Fitting an antibody to V-type ATP synthase subunit F

The target is subunit F of a V-type ATP synthase from Candidatus Thermoplasmatota, or possibly one domain of it. The site is a helical stretch near the end of the chain, together with a neighbouring strand and loops, where arginines and glutamates mix with hydrophobic side chains.

The target sequence is: MREMKVVAYGSRSFLSLMSSLGVEVLIEEGSTSALEDALKGDVGIVLVEEGLEGDVKVKRRRGEIYPIVLRIPRPGVVDEGEVKRYYTLMVRRMLGYAMRL

The binder is an antibody Fv, which starts as: VH: QVQLVQSGSELKKPGASVRISCKASGYNFKRYFLNWVRQAPGQGLEWMGWIMPLNDIPTYAQAFTGRFVFSLDTSVNTAYLQINSLEAGDTAVYYCARDLTPYSYQMGYWGQGTLVTVSS VL: QSALTQPPSASGSPGQSVTISCTGTSSYMGDPELLSWYQQHPGSAPKLIIYEASKRPSGVPDRFSGSKSGNTASLTVSGLQAEDEADYYCSSSDDYGIGVFGGGTKLTVL

A model of the two together, with the target as the first chain:
């Protein structure tokens, strides 16, 4: 069984919520060298906030399925108290998917 | 107004393939999980899996890995279910269903269903 | 064999209350936020009538109510009417995002 890390990439507010969900590797948007450095480890999943400026490029060797890049849609119009609930449920479903690969 | 409109009924022979479409309107197609649900004649509902359009990533229930393929065309807000190597046991009504909210497993909006009949 | 167990049938007379149970393992029943109920009339698509264990979508009469205690969810239909005759399904997902339906309960209005 291979143990792989989860990396989150996005705005400070997105990362704060990912941290509260137990994501340990948090890369602020625009820090592409930090993202590249983080990806040198054994990374299974990259959670990317939707709507960031610029493309997020995650390199994979040919034939490999990891890391899985999962774009997380912004919640849209919800009360601030519901934002954590939104991300908690969304990320849980997507991590469940990635863990089954 | 959220709508999911599915393609019409199909009559197929064993070994053939079928592709069912589910055209979505009235909401942001990329932001909601879309489920596929099967109901064989006289039987209950069976969750087949879901696809998240933003990521184009399908998830299948165990029984539906292999011959069943979820796909999308986001340019026309349409999801597809393809069933390959059809068997008589695939005879059923197939539904697409959108979750009520972007983040919960609670199928709030349903297509009208597509009957697939597999007969020799 | 579904991971969620429902009685295959239930019945009541007009005006009475009927309760339909749905029992599963803690992995499916532990988070009420993922627990829902669907009504299906013959020839029609299912309709969501209870979400998050106890909430009603807009347009669902308040005589439909849901609750959960331990590993058992309950759908109660009070003030039973002829149009409530239908199949009813509970549904939930596990910790890994895999959904499931109960086997269904045929509700007959006598």
């Amino acid at each position: 069984m291979r143990e792989m890390k989860v990396v989150a990439y996005g705005s400070r507010s997105f990362l704060s919520l990912m941290s509260s969900l137990g994501v340990e590797v948090l890369i602020e948007e625009g820090s592409t060298s930090a993202l590249e450095d983080a990806l040198k480890g054994d990374v299974g999943i990259v959670l990317v906030e939707e709507g960031l400026e610029g493309d997020v490029k995650v390199k994979r060797r040919r034939g490999e399925i990891y890391p899985i890049v999962l774009r997380i849609p912004r919640p849209g119009v919800v009360d601030e108290g519901e934002v954590k609930r939104y991300y908690t449920l969304m990320v849980r479903r997507m991590l469940g998917y990635a863990m089954r690969l | 107004q959220v709508q999911l409109v599915q393609s019409g009924s199909e009559l197929k022979k064993p070994g053939a393939s079928v592709r069912i479409s589910c055209k979505a309107s009235g909401y942001n197609f990329k932001r909601y999980f879309l489920n596929w649900v099967r109901q064989a004649p006289g039987q209950g509902l069976e969750w087949m899996g879901w696809i998240m359009p933003l990521n184009d990533i399908p998830t299948y229930a165990q029984a539906f890995t292999g011959r069943f393929v979820f796909s999308l065309d986001t340019s026309v807000n349409t999801a597809y279910l393809q069933i390959n190597s059809l068997e008589a046991g695939d005879t059923a009504v197939y539904y697409c269903a959108r979750d009520l909210t972007p983040y919960s497993y609670q199928m709030g909006y349903w297509g009208q269903g597509t009957l697939v009949t597999v007969s020799s | 064999q579904s991971a969620l167990t429902q009685p295959p049938s239930a019945s009541g007379s007009p005006g009475q209350s009927v309760t339909i149970s749905c029992t599963g393992t803690s992995s499916y029943m532990g988070d009420p936020e993922l627990l829902s109920w669907y009504q299906q009339h013959p020839g029609s698509a299912p309709k969501l009538i209870i979400y998050e264990a106890s909430k009603r979508p807009s347009g669902v009469p308040d005589r439909f109510s849901g609750s959960k205690s331990g590993n058992t969810a309950s759908l109660t239909v009070s003030g039973l009417q002829a149009e409530d005759e239908a199949d009813y399904y509970c549904s939930s997902s596990d910790d890994y995002g895999i959904g499931v339906f109960g086997g269904g309960t045929k509700l007959t209005v006598l």

Numbering runs sequentially along each chain, rather than by an antibody scheme. Binder residues are labelled heavy or light, and all others belong to the target. Each candidate is made from the incumbent, the best design so far, and compared with it. All structures and outcomes here are computed predictions about the interface, not measurements.

The first candidate is heavy P58S, in CDR-H2, where the proline only grazes the target's Tyr97. Predicted binding is greatly improved, and this becomes the incumbent. The serine makes just as little contact, and heavy Tyr103 even loses a hydrogen bond to Arg85, so the contacts do not explain the gain. Removing proline's backbone constraint may let the loop settle better.

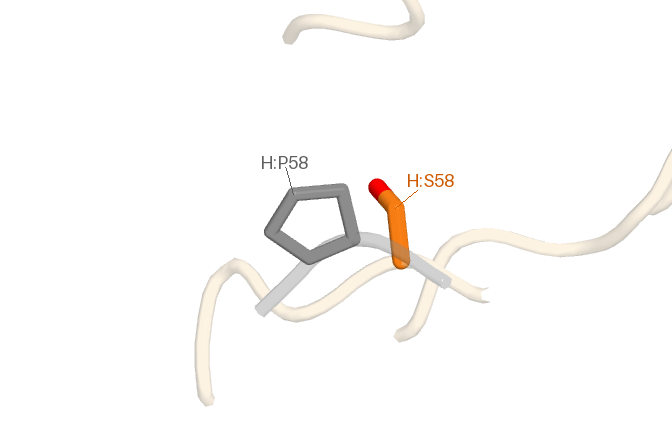
Heavy P58S, with no target residue near enough to draw; in the close-ups, old side chains are gray, new ones orange and target residues blue. Each close-up shows one of several predicted models, with close polar atoms joined by dashes; some don't hold up in repeat predictions, and the text doesn't count them.

Next door, heavy I57V shortens an isoleucine that rests against Leu70 and Tyr97. The swap is predicted to weaken binding and is dropped. Valine keeps Tyr97 but no longer reaches Leu70, and a new contact between heavy Trp50 and Met94 does not make up the difference. Isoleucine's extra carbon probably helps fill this hydrophobic space.

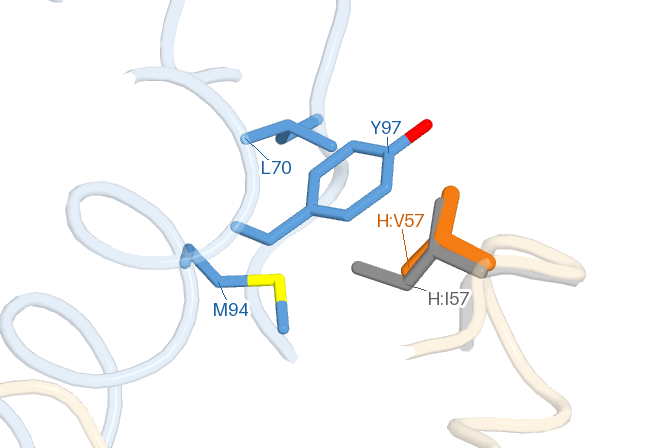
Heavy I57V beside target Leu70, Met94 and Tyr97.

Heavy Y103D + Y105K changes two CDR-H3 tyrosines. Heavy Tyr103 lies against Arg85, Tyr86 and Leu89, while heavy Tyr105 touches Leu89 and Arg93 and hydrogen bonds to the Leu89 backbone. Predicted binding is sharply reduced, and the incumbent stays. The complex cannot be placed with confidence, so there are no new contacts to read. Charges may be poor substitutes for rings around Leu89, though either swap could be responsible.

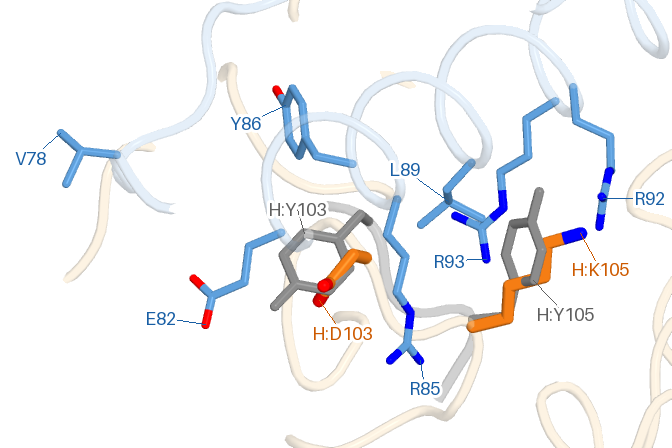
Heavy Y103D + Y105K with target residues including Arg85, Tyr86, Leu89 and Arg93.

In heavy F33E + P102L, the CDR-H1 phenylalanine being replaced sits on Met90 and Arg93, and the CDR-H3 proline on Tyr86. The pair is predicted to weaken binding greatly and is discarded. Again, no reliable binding arrangement emerges. Burying a carboxylate against methionine could be costly, and so could reshaping the loop by removing its proline.

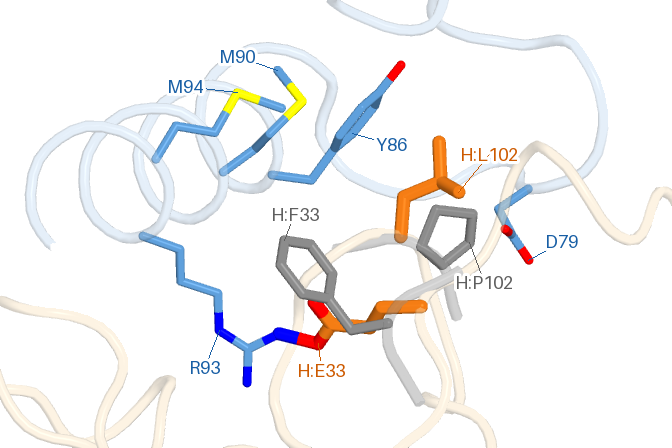
Heavy F33E + P102L near target Tyr86, Met90, Arg93 and Met94.

Heavy R31Y + S58P replaces a CDR-H1 arginine that hydrogen bonds to the Arg74 backbone, and turns the serine near Tyr97 back into proline. Predicted binding is reduced, so neither swap is kept. Heavy Tyr31 hydrogen bonds to Glu50 and lies against Pro73 and Val77, and salt bridges form elsewhere. However, heavy Trp50 leaves Tyr97, and light Tyr96 loses a backbone hydrogen bond to Arg100. Since the proline undoes an earlier gain, the tyrosine need not be the cause.

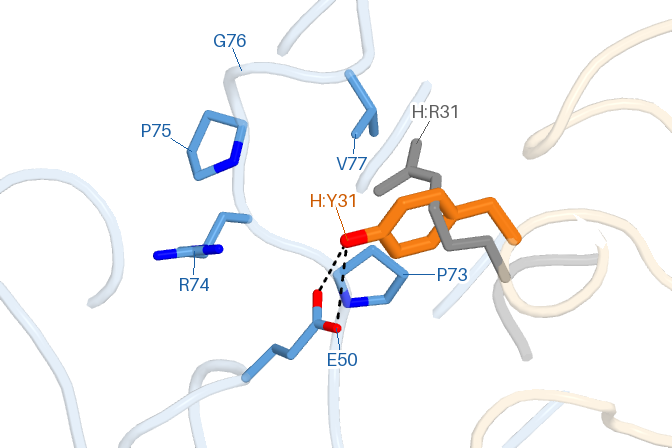
Heavy R31Y with target Glu50, Pro73, Arg74 and Val77.

Heavy L54Y + light D95L involves both chains. The CDR-H2 leucine contacts Glu50, Arg71 and Pro73, while the CDR-L3 aspartate only brushes Arg92. Together the swaps are predicted to strengthen binding, and both enter the incumbent. Heavy Tyr54 keeps the leucine's partners, adding a hydrogen bond to Glu53 and a backbone hydrogen bond with Arg71. Light Leu95 settles against Arg92.

Tyrosine plausibly suits a spot that mixes polar groups with flat packing surface, and leucine can lie along the carbon stem of an arginine. Either or both may outweigh the contacts lost by heavy Trp50 with Tyr97 and heavy Asn55 with Leu70.

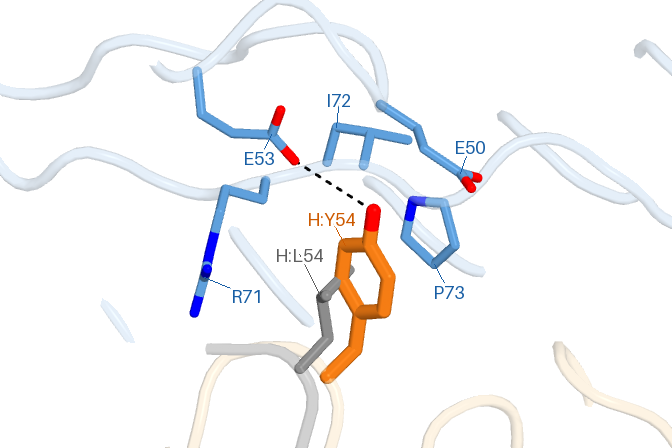
Heavy L54Y among target Glu50, Glu53, Arg71 and Pro73.

The next candidate is heavy R31S + Y103D. In the current incumbent, heavy Arg31 forms a salt bridge with Glu50. Heavy Tyr103 covers Val78, Arg85, Tyr86 and Leu89, with a hydrogen bond to Glu82 and a backbone one with Arg93. Predicted binding is reduced, and the pair is set aside. The serine finds no lasting partner, while the aspartate pairs with Arg85 and touches Tyr86. That new salt bridge apparently cannot repay the loss of the old one and of the ring's broad packing.

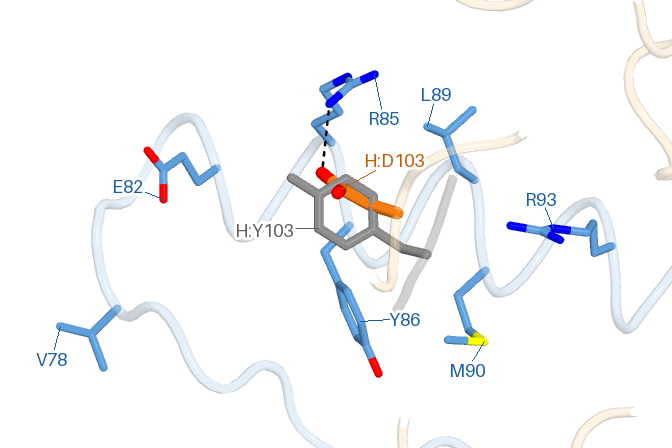
Heavy Y103D with target Val78, Glu82, Arg85, Tyr86 and Leu89.

Heavy R31Y + F33A alters the arginine paired with Glu50 and the phenylalanine that now spans Met90, Arg93 and Met94. A large reduction in predicted binding follows, leaving the incumbent in place. This time the tyrosine only skims Pro73 and Arg74, and the alanine scarcely reaches Arg93. Heavy Pro102 picks up Val78, but losing both a charge pair and the cover over the methionines probably matters more.

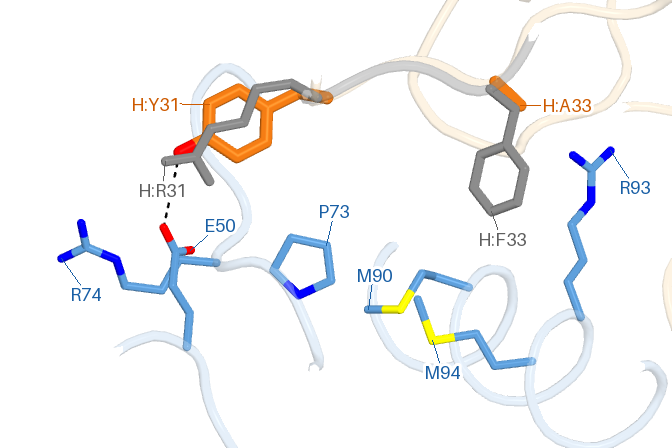
Heavy R31Y + F33A near target Glu50, Pro73, Met90, Arg93 and Met94.

Heavy R31N + Y54W again replaces the partner of Glu50, along with the tyrosine that touches Glu50, Arg71 and Pro73 and hydrogen bonds with Glu53 and Arg71. This is predicted to weaken binding severely and is not carried forward. Asparagine makes no stable contact. Tryptophan keeps Arg71 and Pro73 and reaches Met90 and Met94, but gives up the hydrogen bonds. Neither position now engages Glu50, which suggests that extra hydrophobic contact cannot replace the polar interactions here.

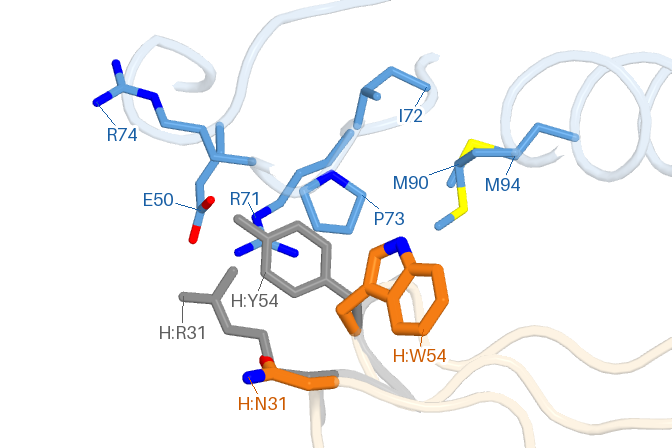
Heavy R31N + Y54W with target Glu50, Arg71, Pro73, Met90 and Met94.

With heavy F33L + S58T, the swaps fall on the ring over Met90, Arg93 and Met94, and on the serine at the fringe of Tyr97. Predicted binding is reduced, and the incumbent holds. Threonine stays as peripheral as serine, while leucine loses both methionines and hardly meets Arg93. Some packing shifts elsewhere, and the salt bridges from heavy Asp99 to Arg93 and light Asp31 to Arg92 disappear. Hydrophobicity alone may be insufficient at heavy position 33, although the threonine could also contribute.

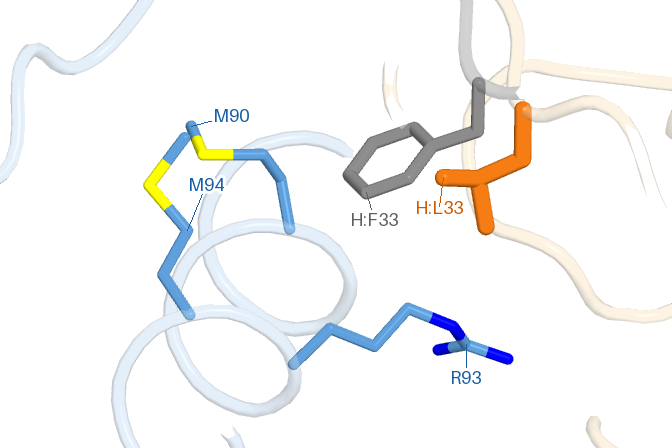
Heavy F33L beside target Met90, Arg93 and Met94.

Heavy M52F + Y103L changes a CDR-H2 methionine resting on Met90 and Met94, plus the tyrosine that stretches from Val78 and Glu82 across Arg85, Tyr86 and Leu89 to Arg93. Predicted binding is improved, making this the new incumbent. Heavy Phe52 retains both methionines and adds Pro73. Heavy Leu103 fits against Glu82 and Tyr86 and makes a backbone hydrogen bond with Arg85. Heavy Tyr105 regains its packing and hydrogen bond with Leu89, while heavy Tyr54 loses its bond to Glu53.

The phenyl ring may fill the hydrophobic patch more fully, and leucine may leave CDR-H3 room to settle while remaining uncharged. The credit belongs to the pair, since neither swap is tested alone.

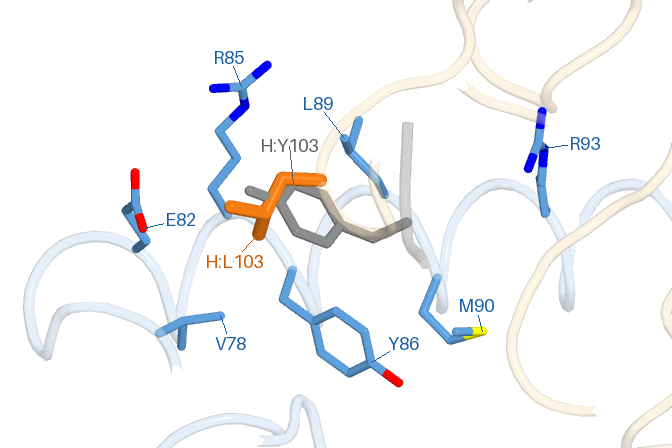
Heavy Y103L with target Glu82, Arg85, Tyr86 and Leu89.

Light L34G removes a CDR-L1 side chain that has only a glancing contact with Leu89. Predicted binding is essentially unchanged, so the incumbent keeps its leucine. Glycine makes no consistent contact with the target, suggesting that the side chain contributes little here.

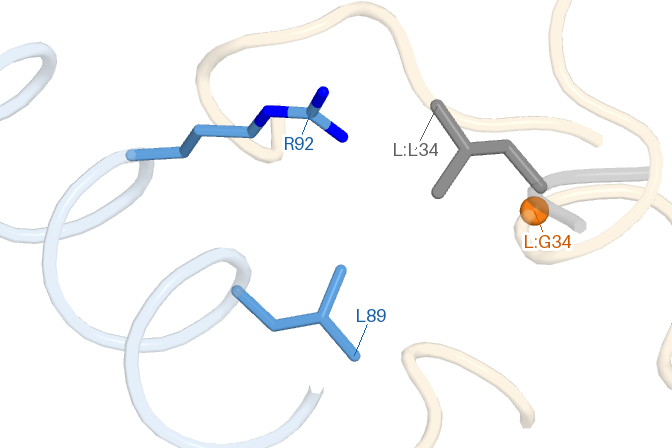
Light L34G near target Leu89 and Arg92.

Heavy S104G trims a CDR-H3 serine that sits just within reach of Leu89 and Arg93. Predicted binding stays about level, and the swap is not adopted. Glycine is equally marginal, but heavy Tyr105 loses its hydrogen bond to Leu89 and its packing against Leu89 and Arg93. Those contacts may be worth less than they appear, or something unseen offsets their loss.

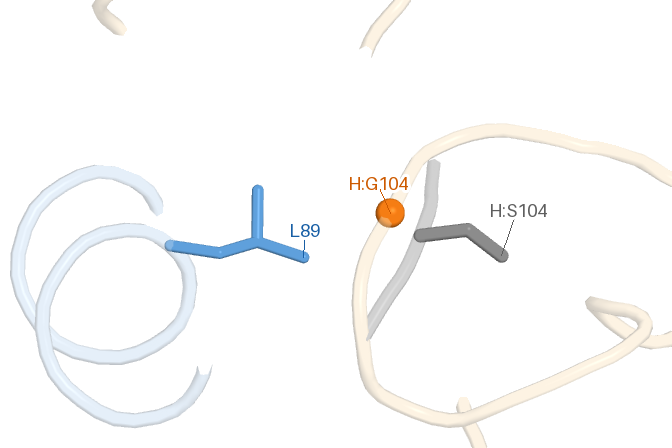
Heavy S104G beside target Leu89.

Heavy F52S + I57V shrinks the phenylalanine on Pro73, Met90 and Met94, and the isoleucine that now touches Met94 and Tyr97. The combination is predicted to weaken binding greatly and is rejected. Serine retains only a faint contact with Met94, and valine keeps only Tyr97, although heavy Trp50 gains contact with Met94. The valine alone caused a smaller drop in an earlier incumbent, so losing the ring probably adds to the cost.

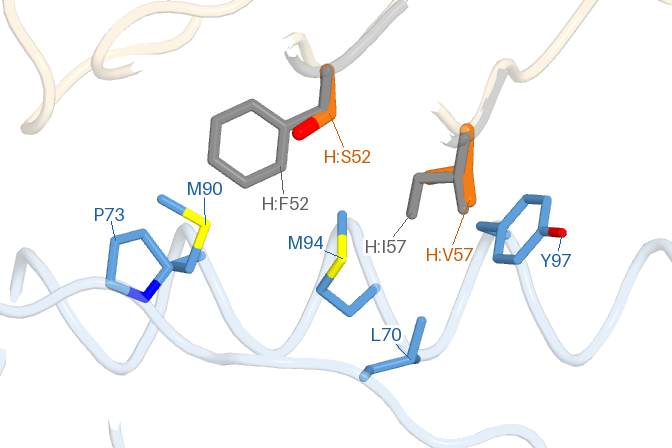
Heavy F52S + I57V with target Leu70, Pro73, Met90, Met94 and Tyr97.

Heavy S58F puts a large ring in place of the serine that grazes Tyr97. Predicted binding is about the same, and serine stays. Phenylalanine gets no better hold on Tyr97. This fits the idea that the early gain came from removing proline rather than from a particular property of serine.

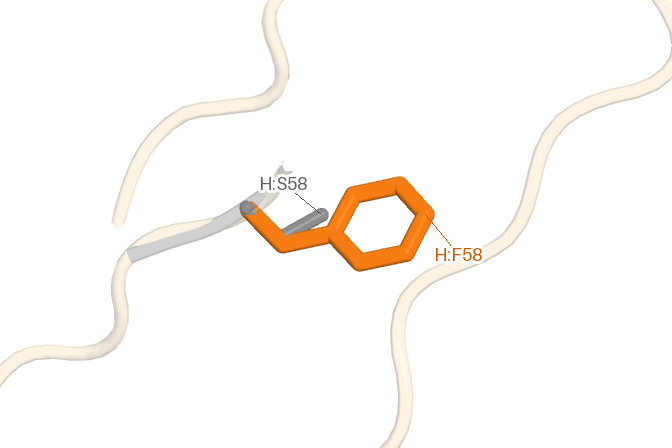
Heavy S58F, with no target residue close enough to be drawn.

The best design overall carries heavy M52F + L54Y + P58S + Y103L and light D95L. Its predicted binding is greatly improved over the start, and its interface is modelled with confidence.

Its sequence is: VH: QVQLVQSGSELKKPGASVRISCKASGYNFKRYFLNWVRQAPGQGLEWMGWIFPYNDISTYAQAFTGRFVFSLDTSVNTAYLQINSLEAGDTAVYYCARDLTPLSYQMGYWGQGTLVTVSS VL: QSALTQPPSASGSPGQSVTISCTGTSSYMGDPELLSWYQQHPGSAPKLIIYEASKRPSGVPDRFSGSKSGNTASLTVSGLQAEDEADYYCSSSDLYGIGVFGGGTKLTVL

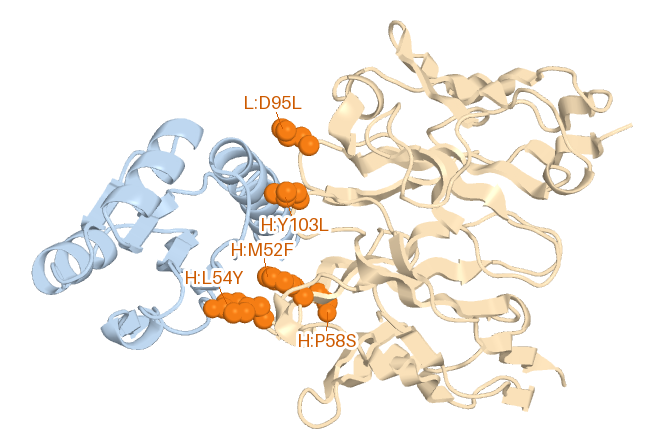
The whole final complex, with the target pale blue, the binder pale orange and side chains that differ from the start as orange spheres.

For this target, the predictions favor generous hydrophobic cover over Pro73, Met90, Met94 and Tyr97, supplied by phenylalanines at heavy 33 and 52 and isoleucine at heavy 57. At the polar edge around Glu50 and Arg71, they favor arginine at heavy 31 and tyrosine at heavy 54. Leucine suits heavy 103 against Tyr86 and light 95 against Arg92. Most of these preferences come from paired swaps, so their individual weights remain uncertain.

The modelled interface also pairs acids with the helical arginines: heavy Asp99 with Arg93, light Asp31 with Arg92, and light Glu33 and light Glu52 with Arg85, though none of these acids is swapped. Heavy 58 accepts serine or phenylalanine, while light 34 and heavy 104 tolerate glycine. The predictions argue against proline at heavy 58, smaller side chains over the methionines and Tyr97, abandoning Glu50, and exchanging packing residues for charges simply because an arginine is nearby.